# Side-chain choices in a minibinder against Protein yippee-like

A proline flanked by two glycines marked the binding site on the target, Protein yippee-like. Around its loop lay a histidine and several arginines and lysines, and against this surface sat a three-helix minibinder of 70 residues.

Target sequence: MRSNIKIKKDKYKSSRGSHSRILNISCRKCESFVLTYQKDGPGNLRRLYLDRIFSPKNLTDLGKKSIKEISLLKCKKCDETLGNAYIYEKENRKAFRLYQDSIIKKIRKLKEK

Starting binder sequence: DEALFDAIEDFLPKVYASPFKGIADQFADDYWAEVEAAGNLTDRQKNRIYMRLFRKFMRDLRRAIKEANQ

Modelled complex:
Amino acid sequence: MRSNIKIKKDKYKSSRGSHSRILNISCRKCESFVLTYQKDGPGNLRRLYLDRIFSPKNLTDLGKKSIKEISLLKCKKCDETLGNAYIYEKENRKAFRLYQDSIIKKIRKLKEK
Amino acid sequence: DEALFDAIEDFLPKVYASPFKGIADQFADDYWAEVEAAGNLTDRQKNRIYMRLFRKFMRDLRRAIKEANQ
């Protein structure tokens, strides 16, 4: 399903510059889709902020839970563990710390910046 | 090295708050252009690209600061 995705603009984006990319993230093991994500600024995706997940809804709903209620990011299809939840203290944000090379990232071009 | 990447991530916001933010934007453009062109890269390969381009960014930044002080 194709949807219009707009870059989220907030203080976290402002501190990382004007360049964001929307990524379609897939499981490295089975290649099935996991989530759509906004990456602000350059660099390898190491820390996946829950507030930057666009889909699916069950993952965006995790952003409303306490960190104690969130455990592992898993591939829904093959159950491979992709990372673990924690608080990034410097910005007080919930995030998944991704295991090395657990995901495939494909850049999704947007109609507008 | 996670400590190095964290230090860079602490530094970049300061550049974005300065007159030199365009140089930091160029670093980001260069990174994404290389990653887009290369396809499916490992984390190690992305980190190598990042560090090479960061070093270029630092050279450009130092030159710009020197020129601004003249």

Every structure and binding outcome described here was computed, not measured. Each design carried one substitution and was compared with the parent, the best design up to that point. Only substitutions that improved on the parent were carried forward.

## Polar contacts on helices 1 and 2

The first design carried D10S in helix 1, where the aspartate had rested against target K90 and formed a salt bridge with it. Predicted affinity was essentially unchanged. Serine hydrogen-bonded to the same lysine, suggesting that a neutral polar contact could stand in for the charge pair.

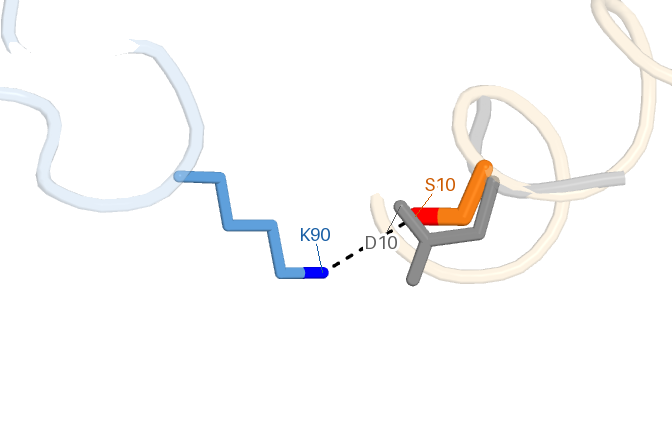
D10S beside target K90, with the old side chain in gray, the new one in orange and the target in blue. These views use one predicted model apiece and draw its polar contacts as dashes; the text counts only contacts that most of the models share.

In helix 2, D29N replaced an aspartate that lay against target H19 and hydrogen-bonded to it. The substitution was predicted to be tolerated, with no gain. Asparagine kept the hydrogen bond, so the negative charge appeared dispensable.

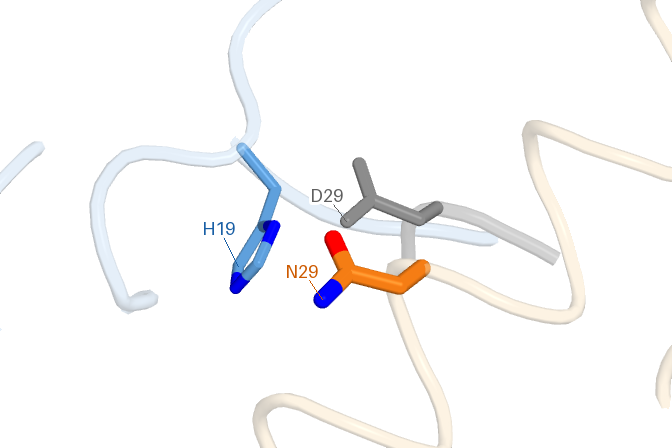
D29N beside target H19.

## Aromatic residues facing the target loops

Y31I removed a helix 2 tyrosine that covered target P42 and G43 and hydrogen-bonded to the backbone of G43 and N44. Computed binding went down. Isoleucine made no lasting contact with the target, and binder W32 lost its hold on target G41. A shorter, branched side chain probably could not replace either the flat ring or its hydroxyl.

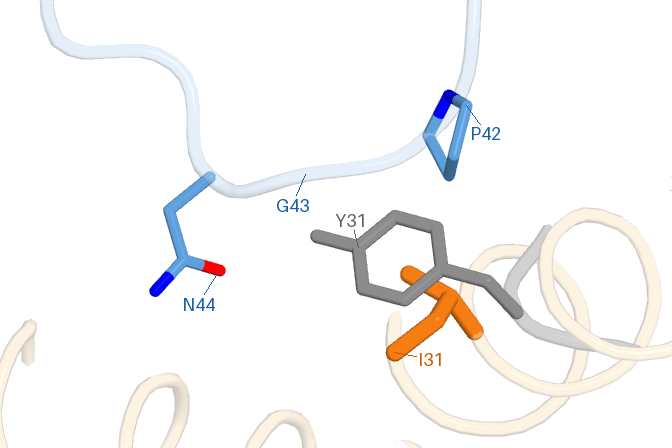
Y31I with target P42, G43 and N44.

Y16W enlarged a helix 1 aromatic residue that had rested on target R16 and G17. Predicted affinity rose, and this design became the parent. Tryptophan kept both contacts and also reached target H19, so its broader ring system likely covered more of the surface.

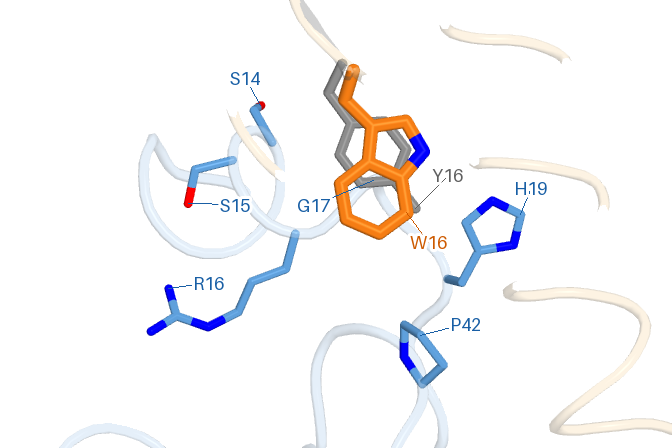
Y16W with target residues including R16, G17 and H19.

## Acidic residues around the interface

D43A truncated a helix 3 aspartate that hydrogen-bonded to target N44 and the D101 backbone, touched Q100 and formed a salt bridge with K105. Computed binding went down sharply. Alanine retained only a main-chain hydrogen bond to target D101. The aspartate's polar network apparently outweighed any repulsion from that nearby acid.

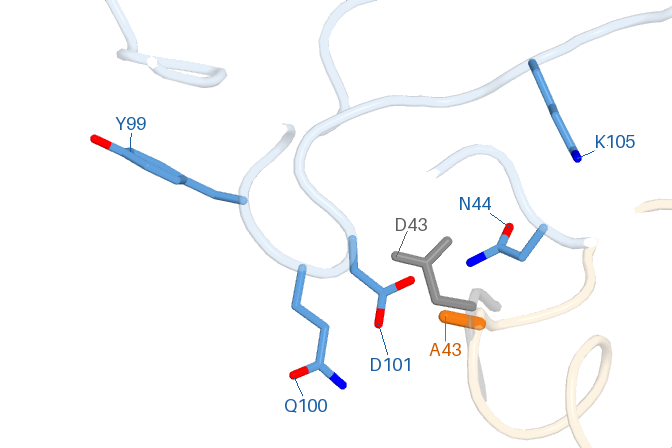
D43A with target N44, Q100, D101 and K105.

Binder E9, in helix 1, formed salt bridges with target R46 and R47, and E9Q exchanged its carboxylate for an amide. The substitution was predicted to be damaging. Glutamine only grazed target R16, R47 and Y49. Because the two side chains are similar in size, the lost charge was the likely cause.

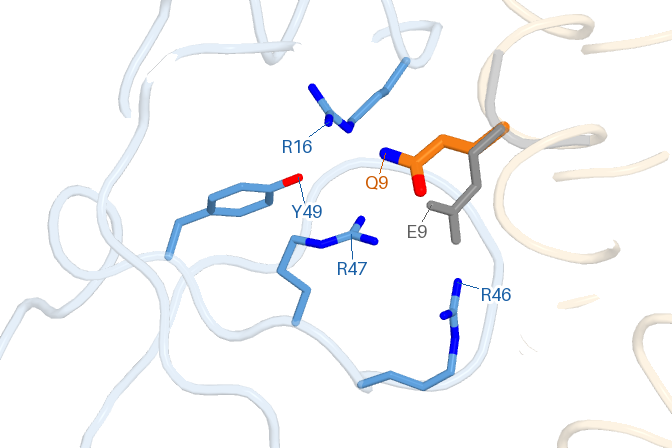
E9Q with target R16, R46, R47 and Y49.

Near the start of the same helix, E2W replaced a glutamate paired with target R46, R47 and R97. Predicted affinity held steady. Tryptophan lay against all three arginines, and this packing may have compensated for the missing salt bridges.

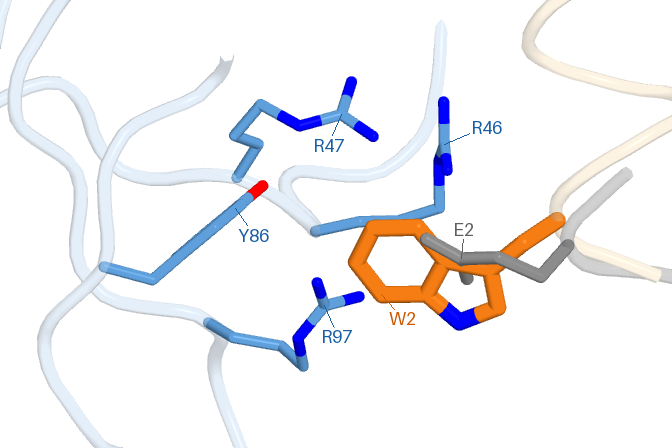
E2W with target R46, R47, Y86 and R97.

D29L put a hydrophobic residue where the parent's aspartate hydrogen-bonded to target H19. Computed binding stayed about level. Leucine leaned against the histidine instead, suggesting that this position did not depend on a hydrogen bond either.

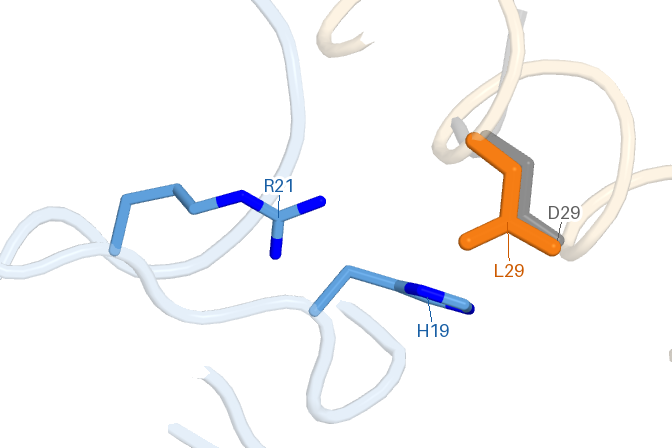
D29L with target H19 and R21.

D43K reversed the charge of the aspartate that linked target N44, D101 and K105. Predicted affinity fell steeply. Lysine made only a main-chain hydrogen bond to target N44, and binder Y31 lost its bond to that residue's backbone. A long, positive side chain was presumably unable to rebuild the network beside target K105.

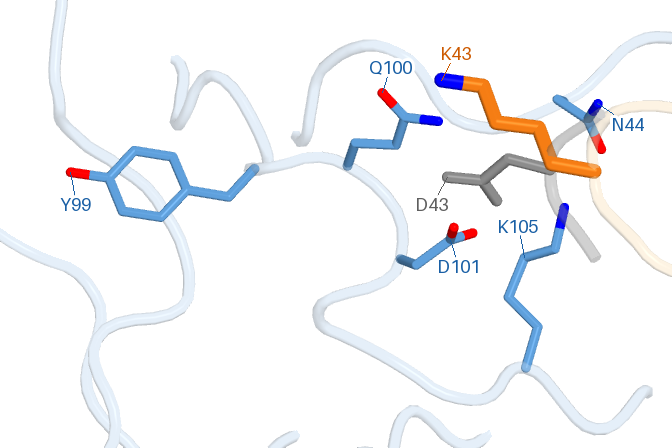
D43K with target N44, D101 and K105.

## The surface around target H19 and P42

W16S placed a small polar residue where tryptophan had spanned target R16, G17 and H19. Computed binding went down. Serine merely brushed target R16, G17 and S18, while binder D25 and W32 lost hydrogen bonds to target H19. Together with Y16W, this suggested that broad coverage mattered here.

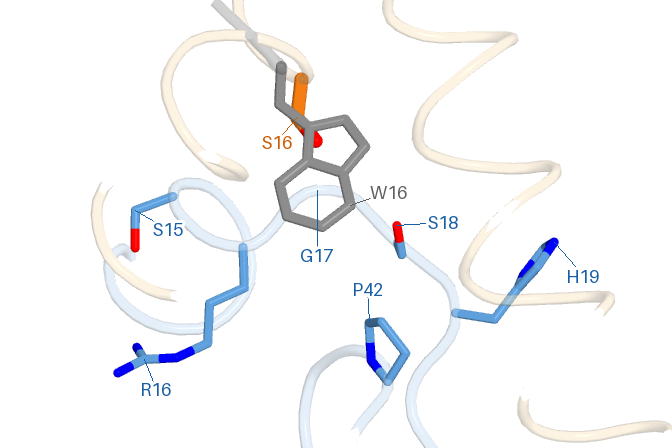
W16S with target R16, G17, S18 and H19.

Y31A cut back to a methyl group the tyrosine that lay along target P42, G43 and N44. The substitution was predicted to be severely damaging. Alanine scarcely reached P42, and binder E2, F5 and D6 lost contacts with target R46. The tyrosine may therefore have helped seat helix 1 as well as gripping the loop.

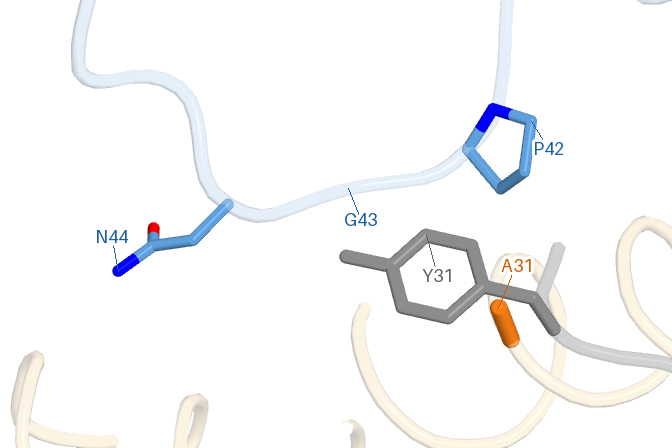
Y31A with target P42, G43 and N44.

The neighboring tryptophan, replaced in W32D, touched target R21, K39, G41, P42 and I107 and hydrogen-bonded to the backbone of H19 and G41. Predicted affinity fell. Aspartate formed a salt bridge with target R21 and a hydrogen bond to H19, but these seemingly did not repay the loss of the ring's extensive packing.

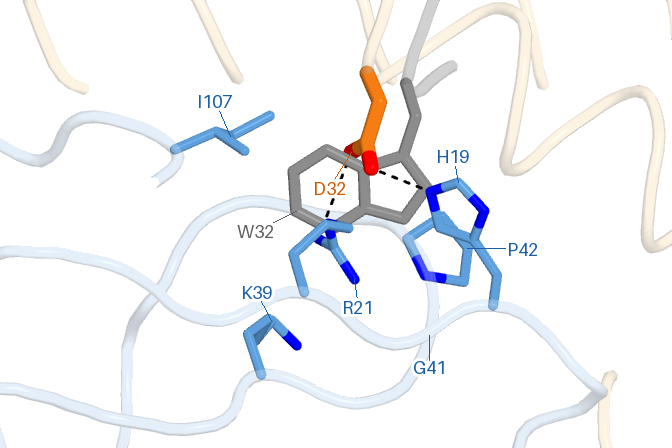
W32D with target H19, R21, K39, G41, P42 and I107.

P13M exchanged a helix 1 proline that touched target S15. The substitution was predicted to be advantageous and joined Y16W in the parent. Methionine reached target R16 as well as S15. Its length may have helped, as may the removal of a proline, which lacks the backbone NH used in helical hydrogen bonding.

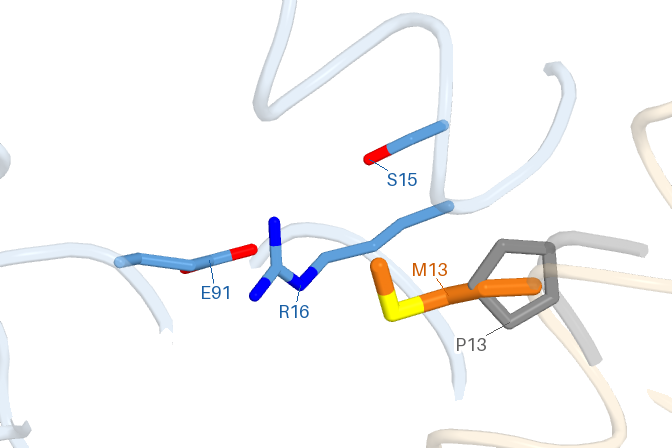
P13M with target S15, R16 and E91.

## Helix 3 and target N44

D43L substituted a nonpolar residue of similar size for the aspartate bonded to target N44, D101 and K105. Computed binding went down by a wide margin. Leucine rested against N44 but engaged neither of the other two, implying that filling the space could not replace the carboxylate.

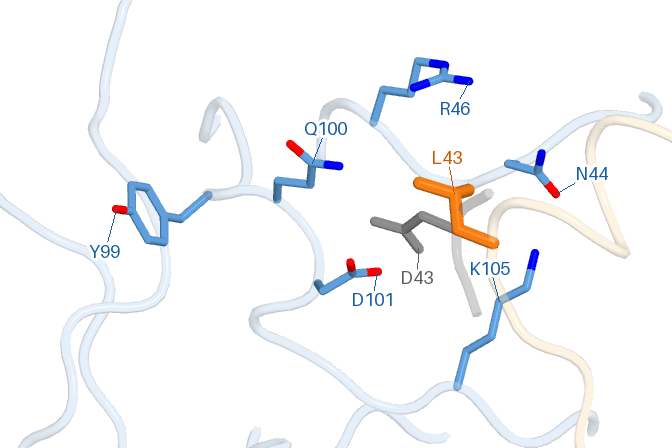
D43L with target N44, D101 and K105.

D43P introduced a rigid ring at the same position, again replacing the aspartate's contacts with target N44, D101 and K105. Predicted affinity fell, though less steeply than with the other replacements. Proline made only a main-chain hydrogen bond to target N44. Loss of the polar network probably accounted for the fall, but the contacts did not explain its smaller size.

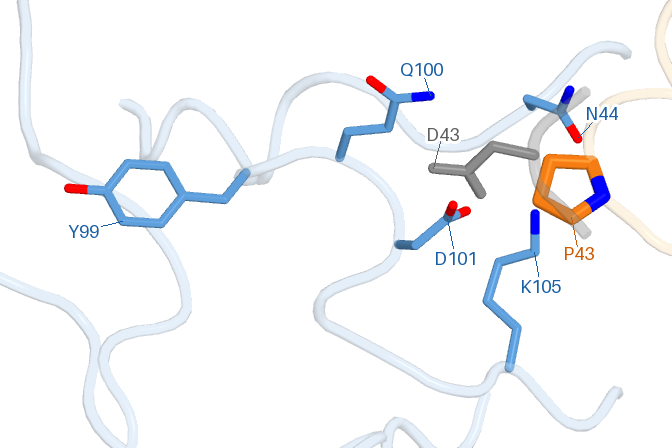
D43P with target N44, D101 and K105.

Farther along helix 3, Y50E replaced a tyrosine lying against target P42 and G43. Computed binding went up, making this design the new parent. Glutamate still touched G43, hydrogen-bonded to the target N44 backbone and formed a salt bridge with R46, although binder D6 lost its own bridge to that arginine. A carboxylate apparently suited this polar, positively charged end of the loop better than a ring did.

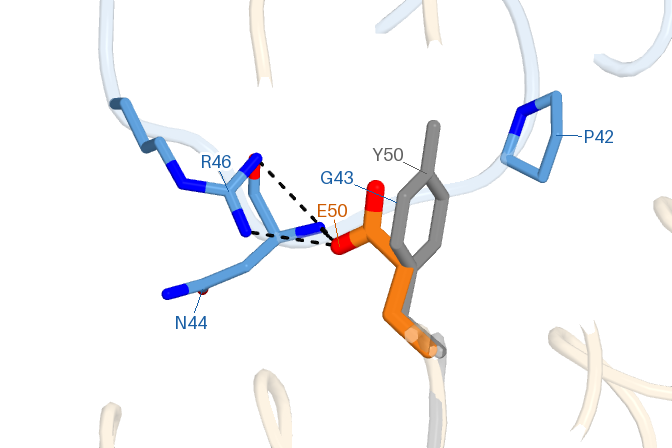
Y50E with target P42, G43, N44 and R46.

## The center and rim of the interface

A28Y enlarged a helix 2 alanine nestled against target H19 and P42. Predicted affinity fell sharply. Tyrosine touched the same residues, but the binder shifted on the target: binder E9 traded its salt bridges with target R16 and R47 for one with R46, and binder W16 lost contact with target R16. There was probably no room for a ring in the original arrangement.

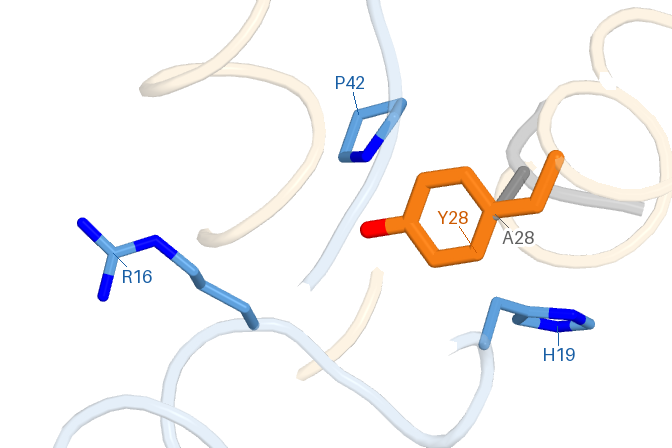
A28Y with target R16, H19 and P42.

N40Q lengthened a residue in the loop between binder helices 2 and 3 that had no persistent target contact. The substitution was predicted to be neutral. Glutamine reached target I104, but this peripheral contact seemed to contribute little.

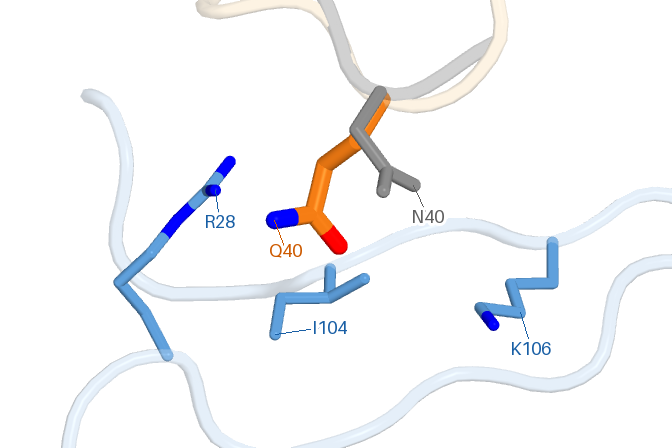
N40Q with target R28, I104 and K106.

D10E added a methylene group to the acid paired with target K90. Computed binding hardly moved. Glutamate preserved the salt bridge and lay against the lysine, which, like the serine result, pointed to a permissive position.

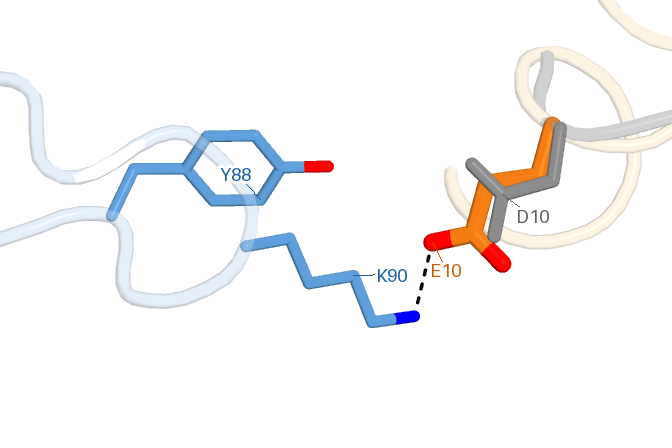
D10E with target Y88 and K90.

## The interface as a whole

The best design carried P13M/Y16W/Y50E. Its predicted affinity was far above that of the starting binder, and its interface was modelled with confidence.

Final binder sequence: DEALFDAIEDFLMKVWASPFKGIADQFADDYWAEVEAAGNLTDRQKNRIEMRLFRKFMRDLRRAIKEANQ

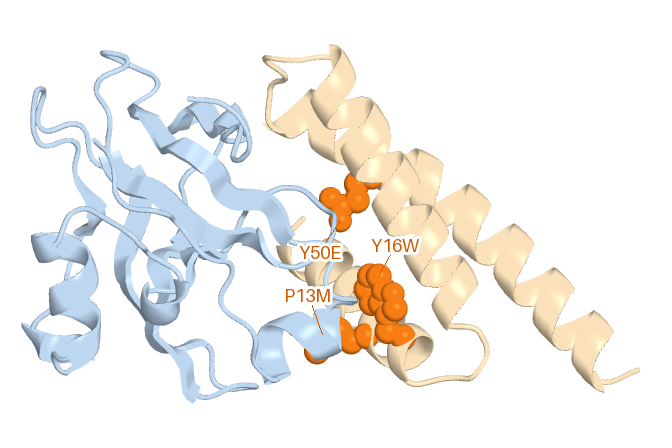
The final complex, with the target in pale blue, the binder in pale orange and the side chains changed by P13M/Y16W/Y50E as orange spheres.

The predictions favored large aromatic side chains at three binder positions: Y31 along the target loop from P42 to N44, W32 across target R21, P42 and I107, and W16 over target R16, G17 and H19. Among them, binder position 28 did much better as a small alanine than as a tyrosine, while methionine was preferred to proline at position 13.

They also favored acids at particular places: binder D43 between target N44, D101 and K105, binder E9 beside target R16 and R47, and binder E50 against target N44 and R46. Binder positions 2, 10, 29 and 40 accepted the alternatives tried without predicted benefit. The changes to avoid, by these predictions, were removing the rings at binder positions 16, 31 and 32, giving up the carboxylate at 9 or especially 43, and crowding position 28.